Sequential residue changes in an antibody Fv modelled against Holliday junction resolvase

The target is Holliday junction resolvase, possibly a single domain of it.

Target sequence: MTRTRTRRSAKAAGAWFERTIADYLAAALEDDRIDKRAKTGARDKGDILGVRAHGQRVVIECKNTARLALPEWTNEAHTEANNDDALVGVVIHKRHGVAAPGRQWVAMTVDDLLALISGSRHGHRTEVSE

Starting antibody, heavy chain then light chain, each numbered sequentially from its own first residue: VH: EVQLQQSGPVLVKPGASVKISCKASGYNFTSSDMHWVRQSNGKSLEWIGRIDPEDGETSYKHNFKDKASLTVDKSSSTAYMELHSLTSEDSAVYYCARTLLMYWGQGTTLTVSS VL: QAVVTQESALTTSPGETVTLTCRSSTGADLELLSRNWVQEKPDHLFTGLIAGTAVRAPGVPARFSGSLIGDKAALTITGAQTEDEAIYFCALRPDDLRVFGGGTKLTVL

The two are predicted to dock like this:
Amino acid sequence: MTRTRTRRSAKAAGAWFERTIADYLAAALEDDRIDKRAKTGARDKGDILGVRAHGQRVVIECKNTARLALPEWTNEAHTEANNDDALVGVVIHKRHGVAAPGRQWVAMTVDDLLALISGSRHGHRTEVSE
Amino acid sequence: EVQLQQSGPVLVKPGASVKISCKASGYNFTSSDMHWVRQSNGKSLEWIGRIDPEDGETSYKHNFKDKASLTVDKSSSTAYMELHSLTSEDSAVYYCARTLLMYWGQGTTLTVSS
Amino acid sequence: QAVVTQESALTTSPGETVTLTCRSSTGADLELLSRNWVQEKPDHLFTGLIAGTAVRAPGVPARFSGSLIGDKAALTITGAQTEDEAIYFCALRPDDLRVFGGGTKLTVL
């Protein structure tokens, strides 16, 4: 039987997931400047501070919810990346049934992936093809 | 391999200042904070502070804010801690450590004796 | 001001499972804090064991694991070995600060 989460339990689960991912990244990248964003009255953005690629900031949104909302999540991450002048914004979301932090899902667009590979901000443009 | 090599033992009189060095090798010096910790009487550990070698930003435990000054020299991959207005209570072994306290220097023994 | 409390000493035997604990005096929710475990061997040889919540540092044997048990952080050694005789410190990271516990002397007989 899957336990139904209350609002308070869902908040705690999100904070726990952010802490878990931040600690894993900090250890794996050997950079203890990577941390969960916990500053002062800033509403919970789910951000993990200090992650970089090609010397540029990477915005990370963490999601630990029962349902997927990839378009909403990636749009949110892109908006925060634009606000922070970051290379890219990506989503790390809980893979239920899997505890290992390195096996959690990452959601991004193809332009986000291109930005991570190339070091150029392709993923912040609105693409329109005819 | 990651190595943190600290300067040798120091014996000074009360009121003096000393500067302890920590030379890093085997990793990108600017990719993580350098932390400083002391161990008094061979037992308790006290976190002193940290410095971000990329931009020089520091944070100190409150009781060390006027006691310690942390700096770095990026060109030599060396972190420094200067300790001021020393008293016998500052006699301890001082360590640099990086990366979530995974890698530690060998320690620098400071003896403050009249 | 936060105080981090550990057992002062524990004794175990080779092959046994032993658990060291660490708690904060402030009652902070340890699930939300980064937790570190560090080993001190003779002649001030310090080595990190657990980085952050539960990540084993490179080269640390699999018998070491970090977890939470109730309101305490825990370091578990599954199948203790004689070379595990050491002093073990935990550190908590409230904000940018680090707060060390007093250390646990583990004896393996």
């Amino acid at each position: 039987m899957t336990r139904t989460r209350t609002r308070r339990s869902a908040k705690a689960a999100g904070a726990w997931f952010e802490r878990t991912i931040a600690d894993y990244l900090a250890a794996a990248l050997e950079d203890d400047r990577i941390d969960k964003r916990a500053k002062t009255g800033a509403r919970d953005k789910g951000d993990i501070l200090g992650v970089r690629a090609h010397g540029q900031r990477v915005v990370i949104e963490c999601k630990n919810t029962a349902r997927l909302a990839l378009p909403e999540w990636t749009n949110e991450a892109h908006t925060e990346a634009n606000n922070d002048d970051a290379l890219v914004g990506v989503v790390i979301h809980k893979r239920h049934g899997v505890a290992a932090p390195g096996r959690q899902w990452v959601a991004m667009t193809v332009d986000d992936l291109l930005a991570l590979i190339s070091g150029s901000r392709h993923g912040h443009r609105t693409e329109v093809s005819e | 391999e990651v190595q943190l090599q600290q300067s040798g033992p120091v014996l000074v009189k009360p009121g003096a200042s000393v500067k302890i060095s920590c030379k890093a090798s085997g990793y990108n010096f600017t990719s993580s904070d350098m932390h400083w910790v002391r161990q008094s009487n061979g037992k308790s550990l006290e976190w002193i502070g940290r410095i971000d070698p990329e931009d020089g930003e520091t944070s100190y435990k409150h009781n060390f804010k006027d006691k310690a000054s942390l700096t770095v020299d990026k060109s030599s991959s060396t972190a420094y801690m200067e300790l001021h207005s020393l008293t016998s209570e500052d006699s301890a072994v001082y360590y640099c450590a990086r990366t979530l306290l995974m890698y530690w220097g060998q320690g620098t023994t400071l003896t403050v004796s009249s | 001001q936060a105080v981090v409390t550990q057992e002062s000493a524990l004794t175990t035997s080779p092959g046994e499972t032993v658990t060291l604990t660490c708690r904060s005096s402030t009652g902070a929710d340890l699930e939300l804090l980064s937790r570190n475990w560090v080993q001190e061997k003779p002649d001030h040889l310090f080595t990190g064991l657990i980085a952050g919540t539960a990540v084993r540092a490179p080269g640390v044997p699999a018998r070491f694991s970090g977890s939470l048990i109730g309101d305490k952080a825990a370091l578990t050694i599954t199948g203790a070995q004689t070379e595990d005789e050491a002093i073990y410190f935990c550190a908590l990271r409230p904000d940018d600060l680090r707060v060390f516990g007093g250390g646990t002397k583990l004896t393996v007989l």

Nothing reported here was measured: the structures are computed, and each outcome reflects how a structure prediction model scored the interface, not an assay.

Trial 1 made the heavy-chain change T99S, in CDR-H3, to the starting design, and binding was predicted to improve over it. Heavy-chain Thr99 had hydrogen-bonded to the backbone of target Glu30 and packed against that residue. Ser99 kept both contacts, as its smaller side chain still carries a hydroxyl. Nearby, heavy-chain Tyr103 gained packing on Glu30. Light-chain Ser34 gained a hydrogen bond to target Arg19 but lost its packing there. These small shifts may have contributed, though they do not fully account for the gain. T99S was carried forward.

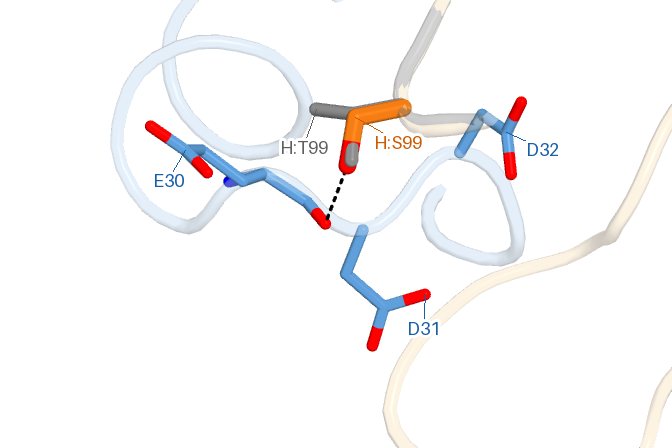
Close-up of heavy-chain T99S with target Glu30, Asp31 and Asp32; the old side chain is gray, the new one orange and the target's residues blue. Here and below, any dashes link polar atoms that lie close in one sampled model; the text follows the consensus of the predictions, so the two can differ.

Trial 2 made the light-chain change S34T, in CDR-L1. With S34T, the overall complex was predicted to be more tightly bound than the best design so far. Light-chain Ser34 had hydrogen-bonded to target Arg19 and Asp23. Thr34 kept both hydrogen bonds and also packed against Asp23. The likely reason is that threonine retains the hydroxyl while adding a methyl group that can fill space beside Asp23. S34T joined T99S in the best design so far.

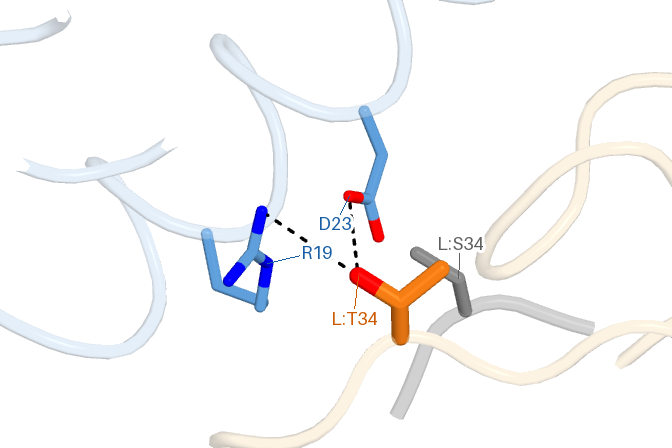
Close-up of light-chain S34T with target Arg19 and Asp23.

Trial 3 made the heavy-chain change L100V, in CDR-H3; set against the best design so far, the variant was predicted to match it. Heavy-chain Leu100 had packed on target Ala26, Ala27 and Asp32, with its backbone hydrogen-bonded to Asp32. Val100 packed only on Asp32, and the backbone hydrogen bond was gone. The shorter side chain probably reaches less of the alanine surface, but the contacts do not show why this loss carried no predicted cost. The change was not kept.

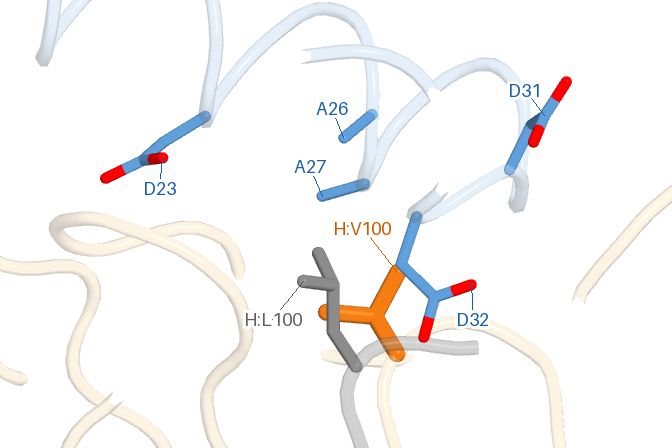
Close-up of heavy-chain L100V with target Asp23, Ala26, Ala27, Asp31 and Asp32.

In trial 4 the binder was changed by the light-chain change D95Y, in CDR-L3, and the predicted consequence for binding was impairment. Light-chain Asp95 had made no steady contact with the target, and Tyr95 only grazed target Asp35. Elsewhere, light-chain Leu68 gained packing on Trp16, and light-chain Arg93 gained packing on Asp32 and a hydrogen bond to the backbone of Ile34. Against this, the heavy-chain Leu100 backbone lost its hydrogen bond to Asp32, light-chain Glu31 its packing on Trp16, and light-chain Leu32 its packing on Ala15. The bulky aromatic ring may have disturbed its surroundings without earning a firm contact of its own. The change was dropped.

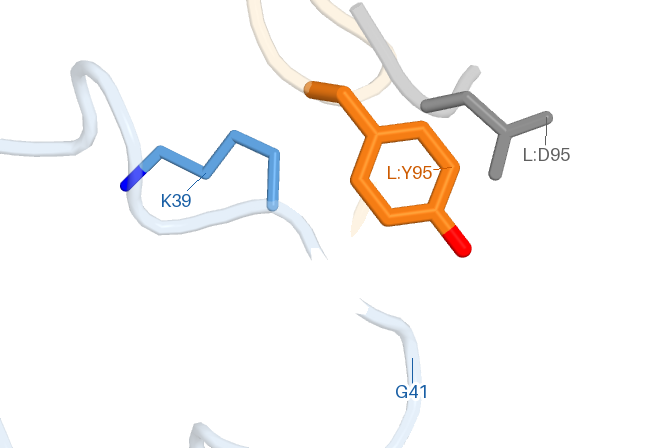
Close-up of light-chain D95Y with target Lys39 and Gly41.

Trial 5 made the heavy-chain change S31R, in CDR-H1. When S31R was put into the best design so far, predicted affinity for the target fell. The backbone of heavy-chain Ser31 had hydrogen-bonded to target Arg33. With Arg31 that bond was absent, and two positive charges lay close together. Heavy-chain Ser32 did gain a hydrogen bond to target Asp32, but this evidently did not compensate. Charge repulsion is the probable reason for the decline. Ser31 was retained.

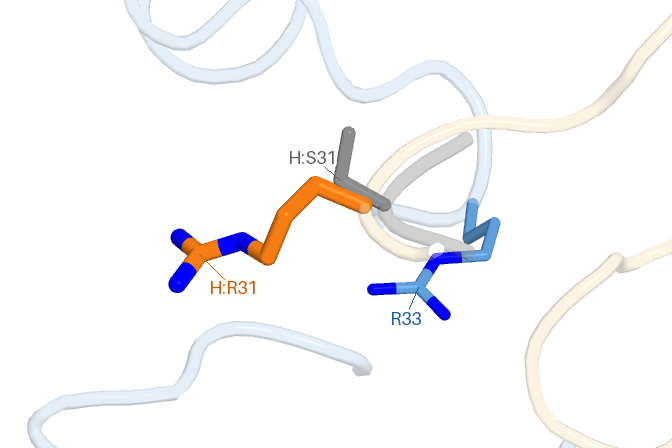
Close-up of heavy-chain S31R with target Arg33.

Trial 6 returned to the same position with the heavy-chain change S31D. The predicted affinity of the S31D variant, set against the best design so far, came out even. The backbone hydrogen bond from residue 31 to target Arg33 was present both before and after. Although aspartate carries a charge opposite to that of Arg33, no salt bridge formed, which may be why nothing was gained. Ser31 again stayed in place.

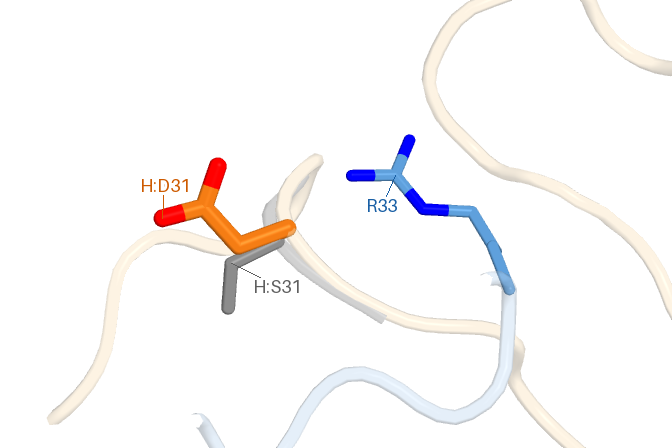
Close-up of heavy-chain S31D with target Arg33.

Trial 7 made the heavy-chain change S32N, in CDR-H1, and binding was predicted to deteriorate greatly versus the best design so far. Heavy-chain Ser32 had lain near target Glu30, Asp31, Asp32 and Arg33 with only slight contact. Asn32 formed a hydrogen bond to the backbone of Glu30. At the same time, heavy-chain Arg98 lost its own hydrogen bond to that backbone, and heavy-chain Tyr103 lost its packing on Glu30. The larger amide side chain may have displaced contacts already established around Glu30. The change was not carried forward.

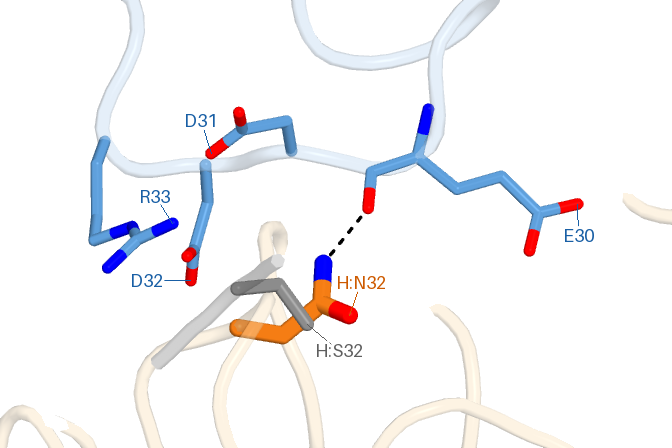
Close-up of heavy-chain S32N with target Glu30, Asp31, Asp32 and Arg33.

Trial 8 made the light-chain change T34V, in CDR-L1. With T34V, the overall complex was predicted to be far more loosely bound. Light-chain Thr34, introduced in trial 2, had hydrogen-bonded to target Arg19 and Asp23 and packed on Asp23; Val34 made no steady contact. Light-chain Thr53 also lost its hydrogen bond to Asp23, heavy-chain Met102 its packing on Glu30, and light-chain Leu32 its packing on Ala15. New packing by Leu32 on Lys36 and by light-chain Val55 on Asp23 did not offset this, and light-chain Arg35 came close to the like-charged Arg19. Valine is similar in size to threonine but has no hydroxyl, so the lost polar contacts are the likeliest cause. Thr34 was kept.

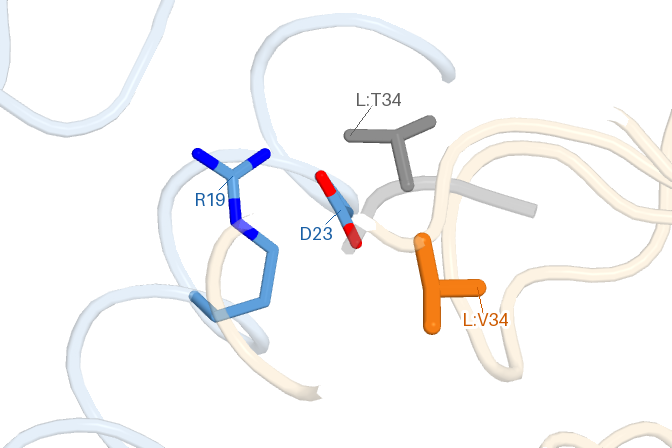
Close-up of light-chain T34V with target Arg19 and Asp23.

Trial 9 made the light-chain change P58S, in CDR-L2; judged against the best design so far, the variant was predicted to match it. Light-chain Pro58 had only brushed target Glu30, and Ser58 made no steady contact. With so little interaction at stake, an even result is unsurprising. Pro58 remained.

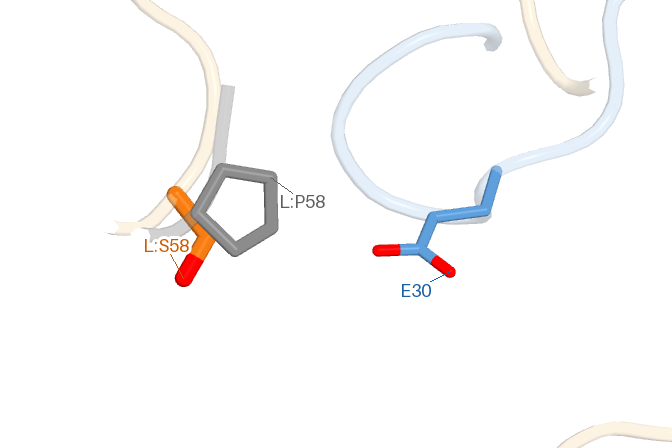
Close-up of light-chain P58S with target Glu30.

In trial 10 the binder was changed by the heavy-chain change D52P, in CDR-H2, and the predicted consequence for binding was severe impairment. Heavy-chain Asp52 had formed a salt bridge with target Arg33; Pro52 made no steady contact. The heavy-chain Ser31 backbone also lost its hydrogen bond to Arg33, and heavy-chain Ser99 lost both its hydrogen bond to the Glu30 backbone and its packing on Glu30. Heavy-chain Asp33 gained packing on Asp32. Losing the negative charge opposite Arg33 probably accounts for much of the damage, though proline's rigidity could also have played a part. Asp52 was retained.

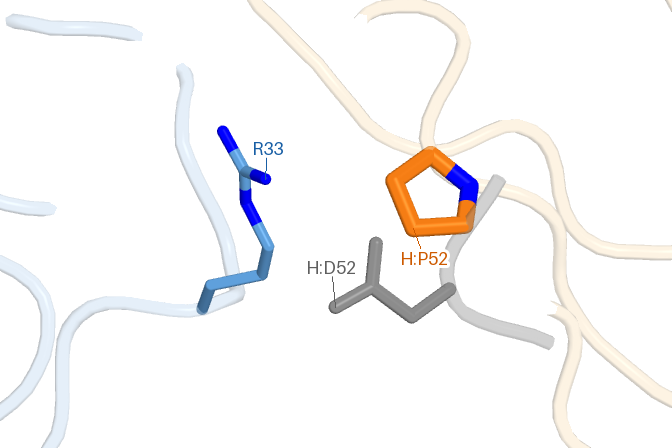
Close-up of heavy-chain D52P with target Arg33.

Trial 11 made the heavy-chain change D33N, in CDR-H1. When D33N was put into the best design so far, predicted affinity for the target rose. Heavy-chain Asp33 had packed on target Arg33 and hydrogen-bonded through its backbone to target Asp32, yet its negative charge sat close to that of Asp32. Asn33 kept the backbone hydrogen bond, and its side chain added a hydrogen bond to Asp32 and packing there, while the packing on Arg33 was lost. Heavy-chain Ser99 gained a hydrogen bond to the Asp31 backbone but lost its packing on Glu30. Removing the like-charge clash while keeping a polar side chain is the likely reason for the gain. D33N was carried forward with T99S and S34T.

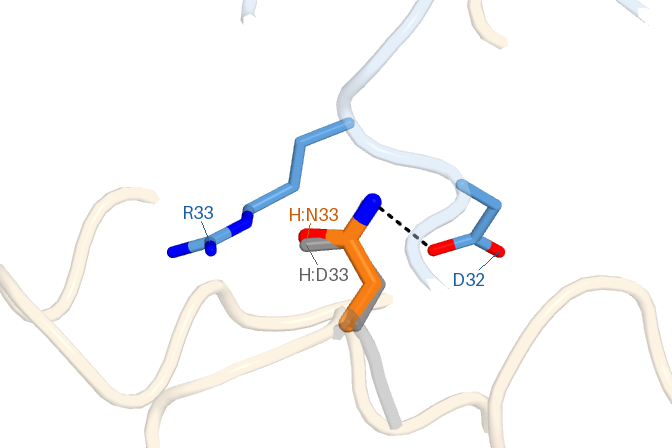
Close-up of heavy-chain D33N with target Asp32 and Arg33.

Trial 12 made the light-chain change V55Y, in CDR-L2. The predicted affinity of the V55Y variant, set against the best design so far, came out even. Light-chain Val55 had packed on target Tyr24 and Ala27; Tyr55 packed on both and also reached Ala28. The larger aromatic side chain thus touched slightly more surface, but the contacts do not show why this brought no advantage. Val55 stayed.

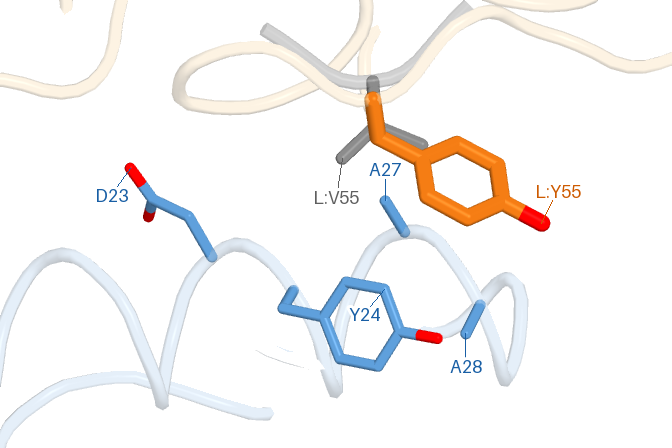
Close-up of light-chain V55Y with target Asp23, Tyr24, Ala27 and Ala28.

Trial 13 made the light-chain change T34N, in CDR-L1, and binding was predicted to deteriorate versus the best design so far. Light-chain Thr34 had hydrogen-bonded to target Arg19 and Asp23 and packed on Asp23. Asn34 kept only the hydrogen bond to Asp23. Polarity alone therefore seems insufficient here; the decline probably reflects the lost contact with Arg19 and the lost packing. Thr34 was kept.

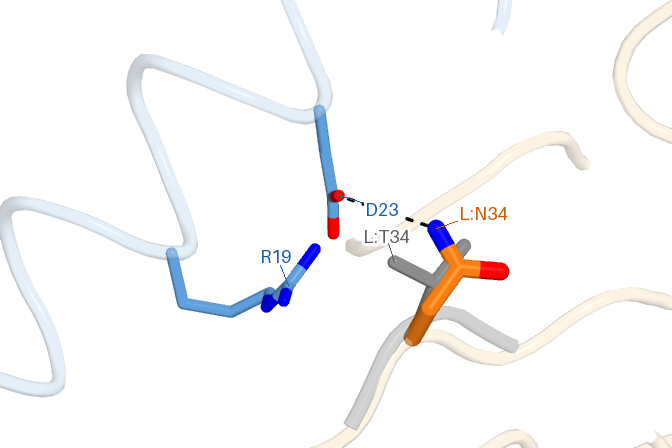
Close-up of light-chain T34N with target Arg19 and Asp23.

Trial 14 made the light-chain change G52R, in CDR-L2. With G52R, the overall complex was predicted to be far more loosely bound. Light-chain Gly52 had barely met target Asp23. Arg52 formed salt bridges with Asp23 and Asp35, hydrogen bonds to the backbones of Asp32 and Ile34, and packing on Asp23 and Ala26. However, it also came close to the like-charged Arg19, light-chain Thr34 lost its hydrogen bond and packing at Asp23, and heavy-chain Ser99 lost its hydrogen bond to the Asp31 backbone. A long, charged side chain may have intruded on a settled area, but the contacts alone do not explain so large a decline. Gly52 was retained.

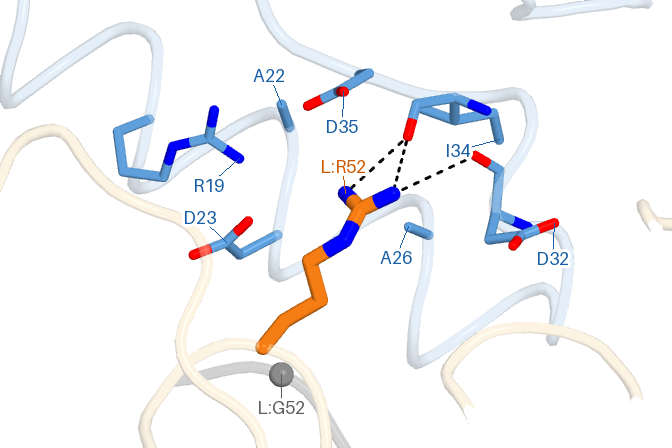
Close-up of light-chain G52R with target Arg19, Ala22, Asp23, Ala26, Asp32, Ile34 and Asp35.

No further trials followed. The overall best design was the one reached in trial 11, carrying heavy-chain T99S and D33N and light-chain S34T. It was predicted to bind far better than the starting design, and its modelled interface was held with moderate confidence.

Final antibody, heavy chain then light chain: VH: EVQLQQSGPVLVKPGASVKISCKASGYNFTSSNMHWVRQSNGKSLEWIGRIDPEDGETSYKHNFKDKASLTVDKSSSTAYMELHSLTSEDSAVYYCARSLLMYWGQGTTLTVSS VL: QAVVTQESALTTSPGETVTLTCRSSTGADLELLTRNWVQEKPDHLFTGLIAGTAVRAPGVPARFSGSLIGDKAALTITGAQTEDEAIYFCALRPDDLRVFGGGTKLTVL

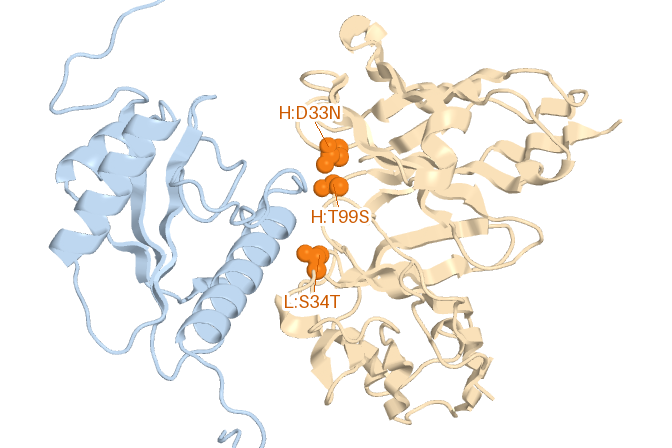
The whole final complex, with the target pale blue, the binder pale orange and the side chains that differ from the start shown as orange spheres.

Taken together, the predictions favor a binder that matches the alternating charges of this target surface. Target Arg33 calls for negative side chains: heavy-chain Asp52 and Glu54 both formed salt bridges with it in the final model. Replacing Asp52 with proline was costly, although that single test cannot separate lost charge from altered backbone. At heavy-chain position 31, serine and aspartate were predicted to be equivalent, whereas arginine was worse.

Around target Glu30, Asp31 and Asp32, the predictions favor positive or neutral polar side chains. Heavy-chain Arg98 paired with Glu30 in the final model, though it was never varied. At heavy-chain position 33, neutral asparagine was favored over aspartate, and at position 99, serine over threonine. Serine was also preferred to asparagine at position 32, so an added hydrogen bond does not guarantee a gain.

Beside target Arg19 and Asp23, light-chain position 34 favors a side chain with both a hydroxyl and a methyl group: threonine was predicted to surpass serine, asparagine and valine. Neighboring light-chain Gly52 is best left small, since arginine there was strongly disfavored despite its new salt bridges. Light-chain Asp95 is better not exchanged for tyrosine.

Some positions appear more tolerant. Heavy-chain Leu100 accepted valine, and light-chain Val55 and Pro58 accepted tyrosine and serine, all without a predicted gain. The main things to avoid are like charges placed together, hydroxyls removed where they bond to the target, and bulky side chains that disturb contacts already in place.